User: The target is a bacterial DUF1858 domain-containing protein.

Target sequence: MTVSTKISKDTTIEEITENHPQLIKPLKKYGIKCIACGEPVWGTIEDNAKNKGIENIDEIVVSLNNILGEE

Starting minibinder: PNFVKTYLYAIDAYPEDPEIYLRFLRYAENAPYLSEEILKAIERMMLTLSQEFDVDEEVFELYKKVRKREFTKEDIRRLIRIVRRIIRRLQ

All structures and outcomes here come from computational predictions of the interface, not from measurements.

For the first trial, would you keep the S50A/F53Y variant or drop it?

Advisor: Drop it; predicted binding suffers. Binder positions 50 and 53 only graze the target's Ile24 and Lys25, before and after. Elsewhere, binder Arg44 loses its hydrogen bond to the backbone of target Cys37, which may account for the decline.

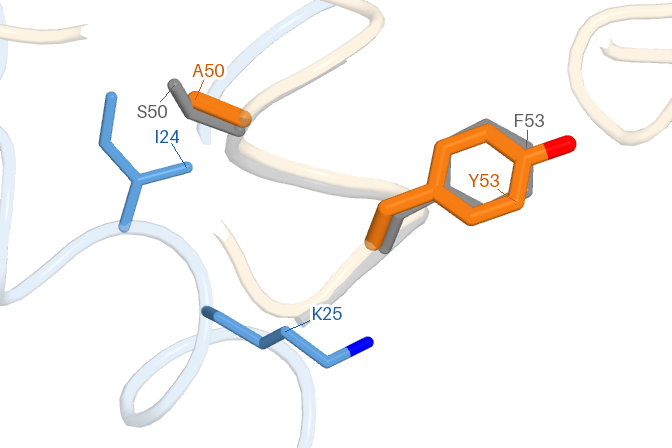
S50A/F53Y near target Ile24 and Lys25, with old side chains gray, new ones orange and target residues blue. In every panel, a dashed line is a polar contact in that particular model; the description keeps to bonds found in a majority of the models.

User: Summarise the binding consequence of E16S/R44K/Q51W/F60M.

Advisor: Reduced predicted binding, with no reliable placement on the target. In the parent sequence, Gln51 on helix 3 hydrogen-bonds to the backbone of target Cys34 and Ile35. Bulky tryptophan cannot copy that amide's bonding, though any of the four edits could contribute.

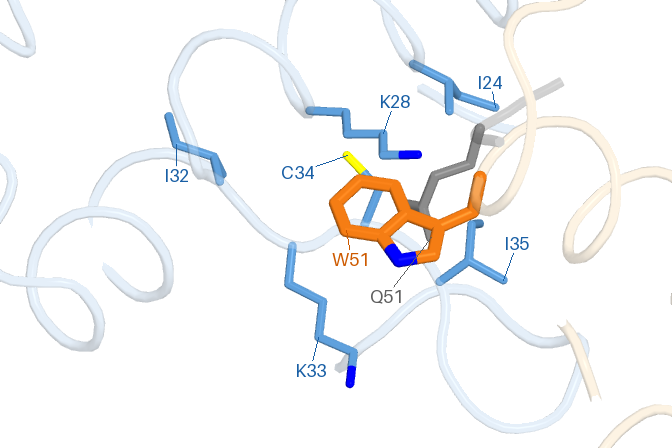
Q51W among target Ile24, Lys28, Cys34 and Ile35.

User: Is E16K/R44K/F53W/D54F deleterious to binding?

Advisor: Yes, severely so in the prediction, and the docking becomes uncertain. Binder Arg44 had a salt bridge to target Glu39 and a hydrogen bond to Cys37, which the shorter lysine may struggle to maintain together. The other three edits fall in binder loops with little target contact.

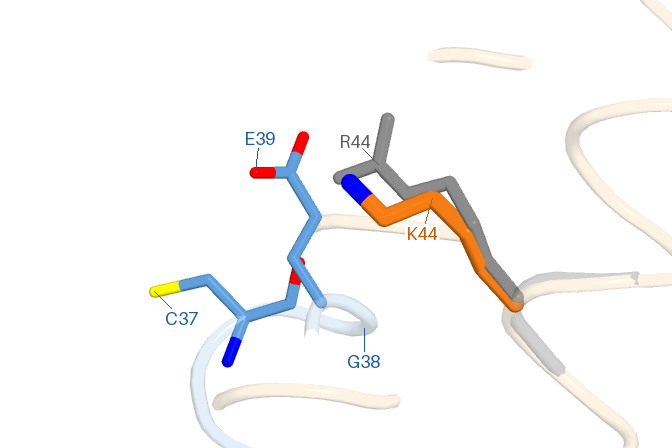
R44K overlaid on the parent pose, beside target Cys37, Gly38 and Glu39.

User: In the computational model, does T48V/E52F tighten or loosen the complex?

Advisor: It loosens the modelled complex greatly, leaving no dependable arrangement. Binder Glu52 formed a salt bridge with target Lys28, which uncharged phenylalanine cannot do. Binder Thr48 only brushed target Ile35 and Gly38, so the lost charge is the more obvious suspect.

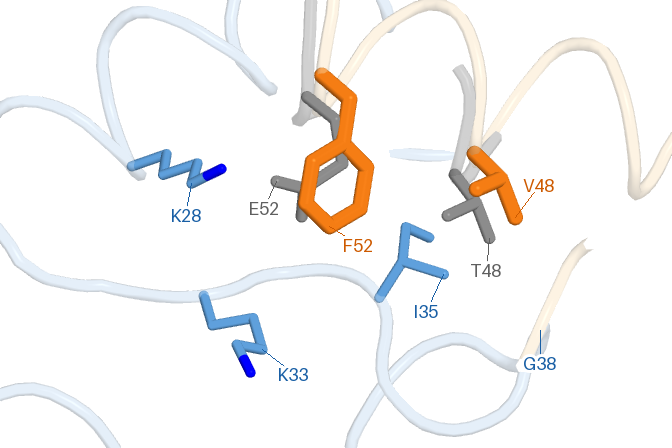
T48V/E52F near target Lys28, Lys33, Ile35 and Gly38.

User: If the parent sequence acquired Q51N/E52D/F60V/Y63F, which direction would binding move?

Advisor: Probably nowhere; the prediction stays about flat, and the parent sequence is retained. However, the binder docks differently. All four positions lose steady contact, including Phe60's packing on target Pro21 and Gln22 and Tyr63's hydrogen bond to target Thr17. The tie therefore says little about their value in the original pose.

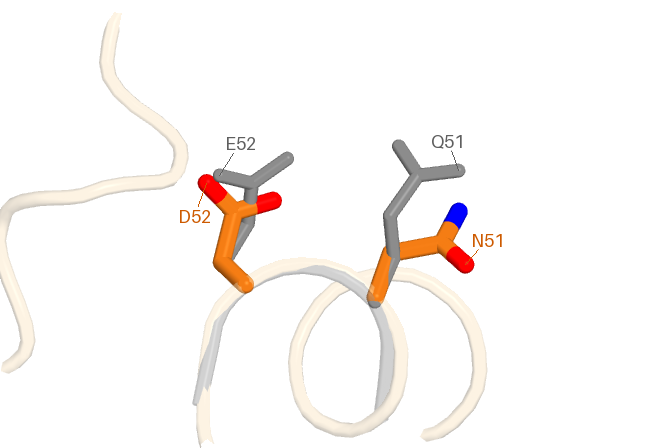
Q51N/E52D with the old binder overlaid on the new pose, and no target residue close enough to draw.

User: Would you keep or drop F53L/R67M?

Advisor: Drop it; computed binding falls. Arg67, on binder helix 4, lay against target Glu18 and hydrogen-bonded to its backbone. Methionine has no side-chain donor for that bond. The binder shifts to another pose, where neither edited residue holds a steady contact.

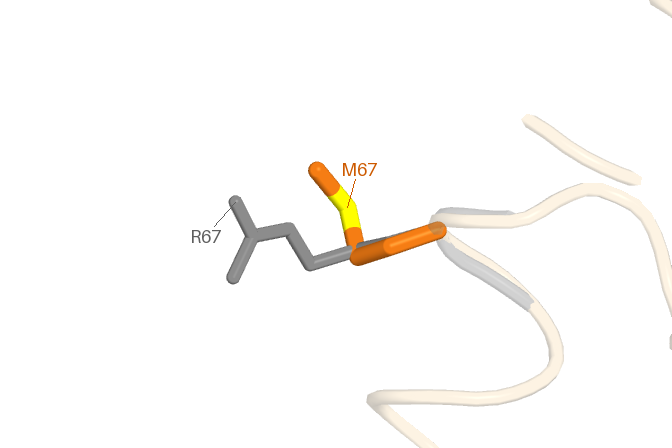
R67M with the old binder overlaid on the new pose, and no target residue within drawing range.

User: What is the binding consequence of Q51M/F53Q?

Advisor: Binding is predicted to weaken, and the model cannot settle on a pose. Methionine resembles the binder's Gln51 in size but lacks the amide that bonds to target Cys34 and Ile35. That suggests filling the space is not enough, although F53Q clouds the comparison.

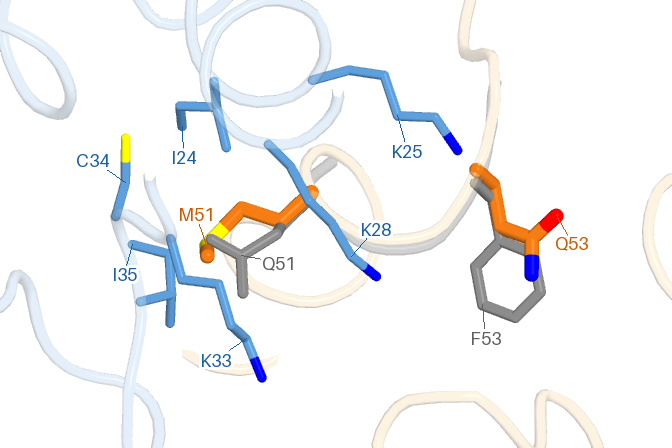
Q51M/F53Q overlaid on the parent pose, near target Lys25, Lys28, Cys34 and Ile35.

User: Is F53M/D54Y deleterious?

Advisor: Yes, strongly deleterious in the model, with no trustworthy docking. These binder loop residues only skimmed target Lys25 and Lys29, so their contacts hardly explain so large a drop. Losing a negative charge near two lysines is one possibility.

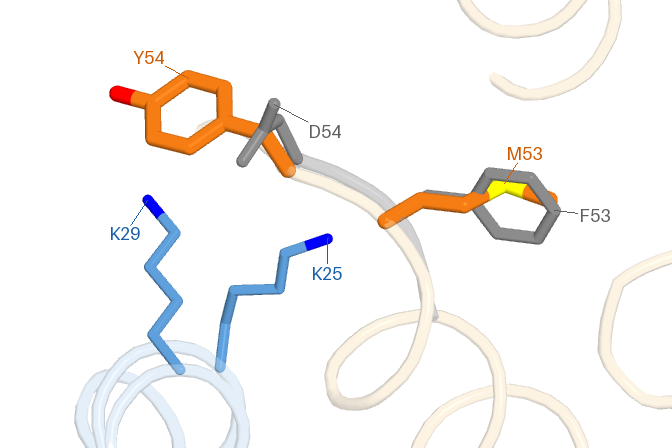
F53M/D54Y overlaid on the parent pose, beside target Lys25 and Lys29.

User: Does R44M/D54E tighten or loosen the complex?

Advisor: Neither; modelled binding is about unchanged, so the edits are not carried forward. Binder Met44 gives up arginine's bonds to target Cys37 and Glu39. Meanwhile binder Glu54, longer than aspartate, rests against target Lys25 and forms a salt bridge with Lys29. The loss and gain may cancel.

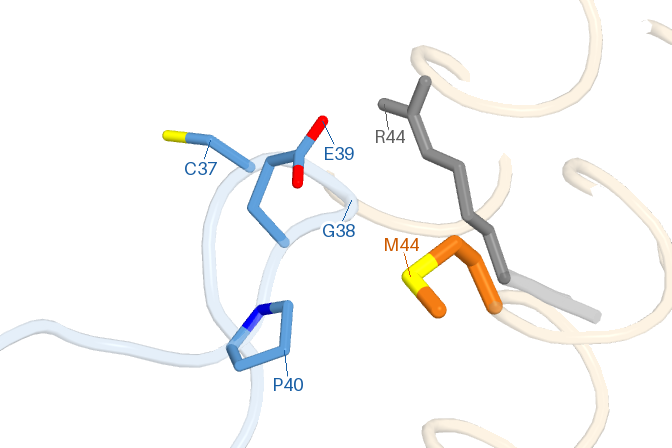
R44M beside target Cys37, Gly38, Glu39 and Pro40.

User: Suppose the parent sequence acquires L47N/E52R. Which way does binding move?

Advisor: Downward, the model suggests. Binder Leu47 nestled against target Thr17, Ile35 and Pro40, a largely nonpolar patch that probably suits asparagine poorly. Binder Arg52 brings a positive charge where glutamate paired with target Lys28. The binder moves, and both positions lose steady contact.

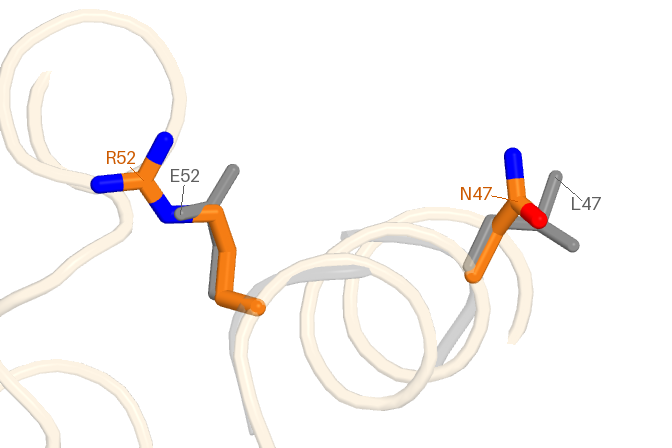
L47N/E52R with the old binder overlaid on the new pose, and no target residue near enough to show.

User: Keep or drop T48I/F60L?

Advisor: Drop it; expected binding suffers, and the binder's placement is unclear. Binder Phe60 covered target Pro21 and Gln22, while Thr48 sat at the edge of target Ile35 and Gly38. Isoleucine might crowd that edge, but the two edits cannot be separated here.

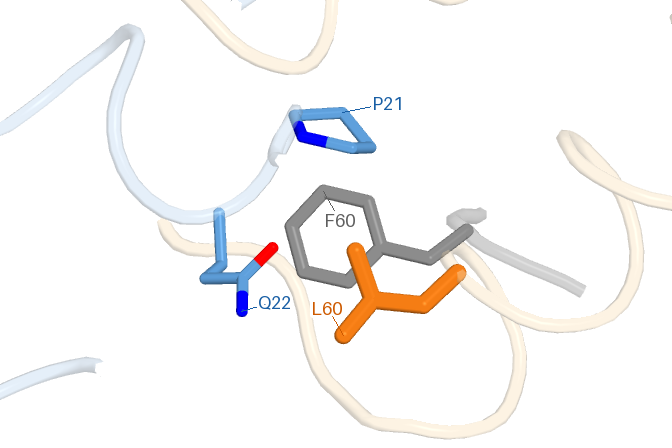
F60L beside target Pro21 and Gln22.

User: Summarise the effect of R23A/Y27S/E29L/K65R on binding.

Advisor: Reduced binding is predicted. None of these residues on binder helices 2 and 4 touched the target steadily, yet the pose changes, with binder Ala23 just reaching target Gly38. Direct contacts do not explain the result.

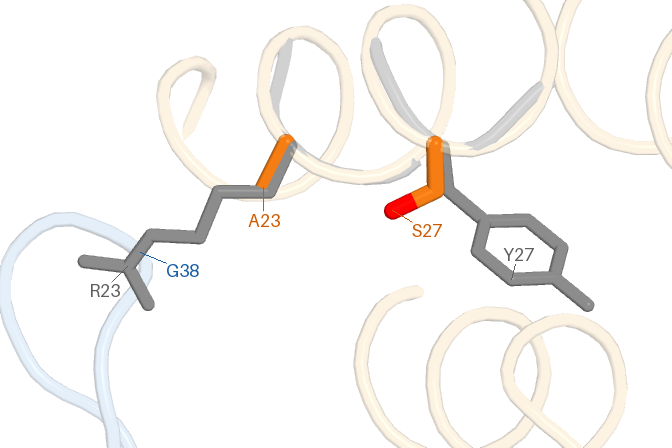
R23A/Y27S with the old binder overlaid on the new pose, near target Gly38.

User: Is L47I/F53L deleterious to binding?

Advisor: No; it is predicted to be advantageous and becomes the parent sequence. Binder Ile47 keeps target Thr17 and Ile35 and trades Pro40 for Cys34, while Leu53 still only grazes target Lys25. Binder Ser50 now meets target Ile24, Arg44 moves its hydrogen bond from target Cys37 to Gly38, and Gln51 stops packing against target Ile35. Isoleucine's branching may seat the helix better, though neither edit is tested alone.

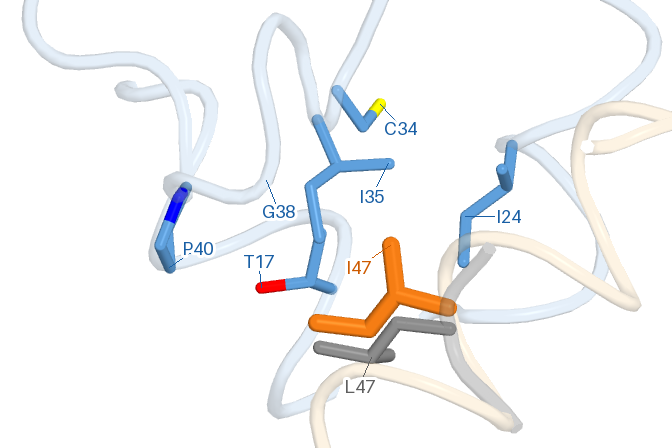
L47I among target Thr17, Cys34, Ile35 and Pro40.

User: In the model, does Q51R/L53I tighten or loosen the complex?

Advisor: It loosens the predicted complex sharply, and no clear pose emerges. Binder Gln51 lay among target Ile24, Lys28 and Lys33 while bonding to the Cys34 and Ile35 backbone. Arginine is longer and positively charged, probably an awkward fit between two lysines. Binder position 53 had little contact to lose.

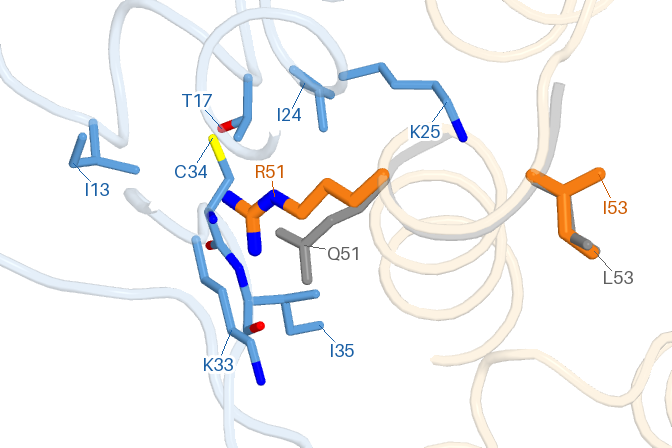
Q51R/L53I overlaid on the parent pose, near target Ile24, Lys25, Lys33, Cys34 and Ile35.

User: If the parent sequence acquired L49F/F60Y, where would binding go?

Advisor: Far downward, by prediction, with the docking in doubt. Tyrosine adds only a hydroxyl to the binder ring that covered target Pro21 and Gln22. Binder Leu49 had no steady target contact, so a larger residue there might disturb the binder's own packing. The contacts leave the cause open.

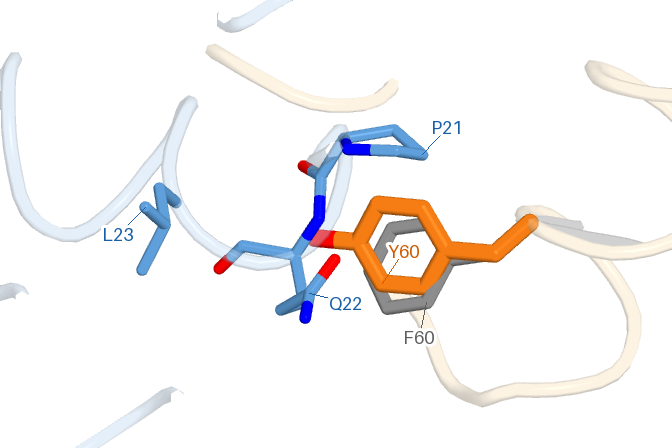
F60Y overlaid on the parent pose, beside target Pro21, Gln22 and Leu23.

User: Would you keep R44Y/T48A or drop it?

Advisor: Keep it as the new parent sequence; predicted binding improves. Binder Tyr44 lies against target Ile35, Glu39 and Pro40, giving up arginine's salt bridge to Glu39 and hydrogen bond to Gly38. Binder Ala48 touches target Ile35 lightly, as threonine did, and Asp12 loses a hydrogen bond to target Gly38. Broader packing by the ring plausibly outweighs the polar losses, though alanine may also help.

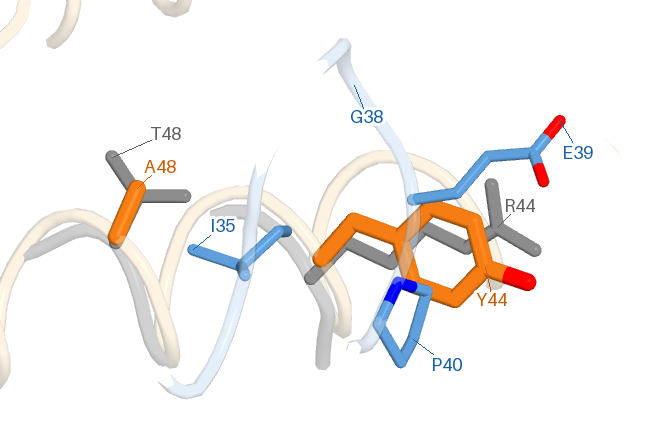
R44Y/T48A beside target Ile35, Gly38, Glu39 and Pro40.

User: What is the binding consequence of D12G/F60L?

Advisor: Enhanced predicted binding, and both edits are carried forward. Gly12, on binder helix 1, gives up aspartate's hydrogen bond and packing with target Cys37, while Leu60 still covers target Pro21 and Gln22. Binder Tyr63 gains a hydrogen bond to target Thr17 and contact with Pro21, and Gln51 gains a backbone bond to target Lys25, although Arg67 loses a salt bridge to target Glu18. The smaller residues may let the binder settle differently. F60L fared worse alongside T48I, so its context seems to matter.

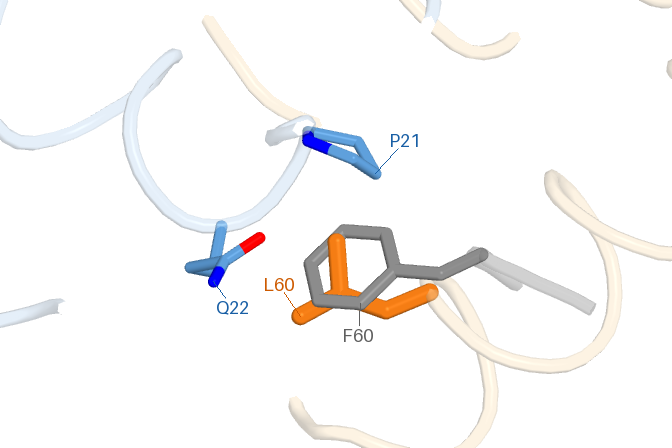
F60L next to target Pro21 and Gln22.

User: Is E37R/S50F/L53F/L60Y deleterious?

Advisor: No; the model finds it advantageous, making it the parent sequence. Binder Phe50 spans target Pro21 and Ile24, where serine reached only Ile24, and Tyr60 keeps the contacts with Pro21 and Gln22. Binder Arg37 makes no steady contact, Phe53 stays peripheral, and Gln51 loses its backbone bond to target Lys25. Added nonpolar coverage is a likely, though unisolated, reason. Tyr60's acceptance here also casts suspicion on L49F in the earlier pair.

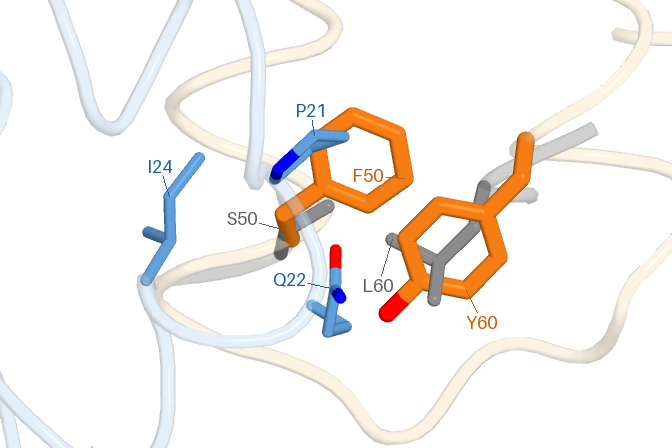
S50F/L60Y beside target Pro21, Gln22 and Ile24.

User: Does Y44M/I47V/F50L/E52R tighten or loosen the complex?

Advisor: It loosens the computed complex substantially, leaving no credible pose, so the parent sequence stays. Three binder side chains shrink over the target surface running from Pro21 and Ile24 to Ile35 and Pro40. Binder Arg52 also reverses the charge facing target Lys28. Any of these could contribute.

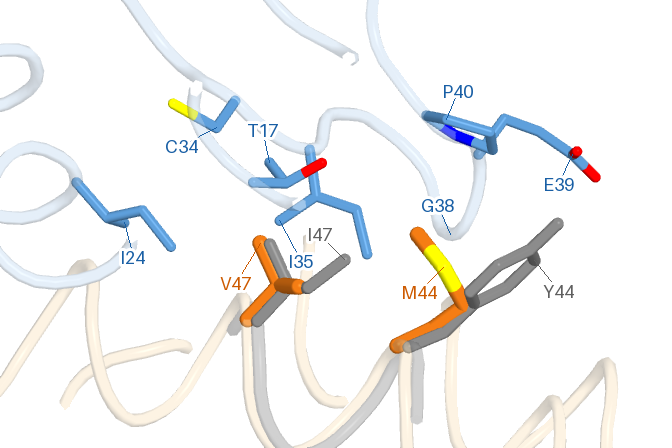
Y44M/I47V among target Thr17, Cys34, Ile35 and Pro40.

User: Which design is best overall, and what does this target want from a binder?

Advisor: The best carries D12G/E37R/R44Y/L47I/T48A/S50F/F60Y, with binder position 53 back at phenylalanine. It is predicted to bind far better than the start, through a confidently modelled interface.

Final sequence: PNFVKTYLYAIGAYPEDPEIYLRFLRYAENAPYLSERILKAIEYMMIALFQEFDVDEEVYELYKKVRKREFTKEDIRRLIRIVRRIIRRLQ

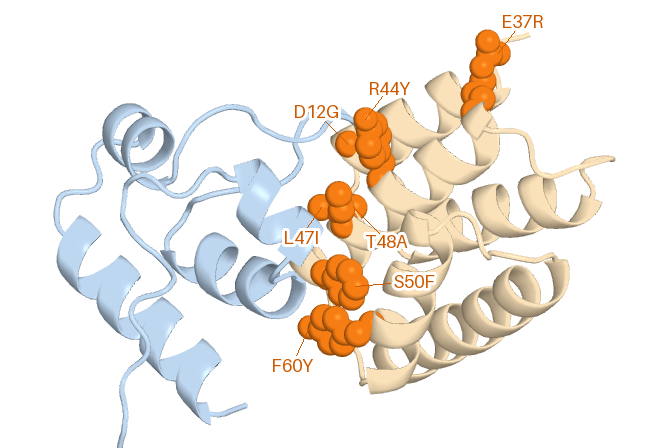
The final complex, with the target pale blue, the binder pale orange and side chains that differ from the start as orange spheres.

The predictions favor broad packing from binder helix 3: aromatic Tyr44 on target Ile35 and Pro40, branched Ile47 on target Thr17, Cys34 and Ile35, and aromatic Phe50 on target Pro21 and Ile24. Beside these, they favor two polar anchors, Gln51 bonding to the target backbone at Cys34 and Ile35, and acidic Glu52 pairing with target Lys28. Small residues at binder positions 12 and 48 accompany gains.

On binder helix 4, position 60 covers target Pro21 and Gln22 with leucine or an aromatic ring. Tyr63 supplies a hydroxyl to the backbone of target Thr17, and Arg67 rests on target Glu18.

The predictions disfavor variants that replace binder Gln51 with a bulky, nonpolar or positive residue, remove the acid at 52, put a polar residue at 47, or place aromatics at 49 or 54. Every trial combines edits, so these preferences are inferences from groups of changes.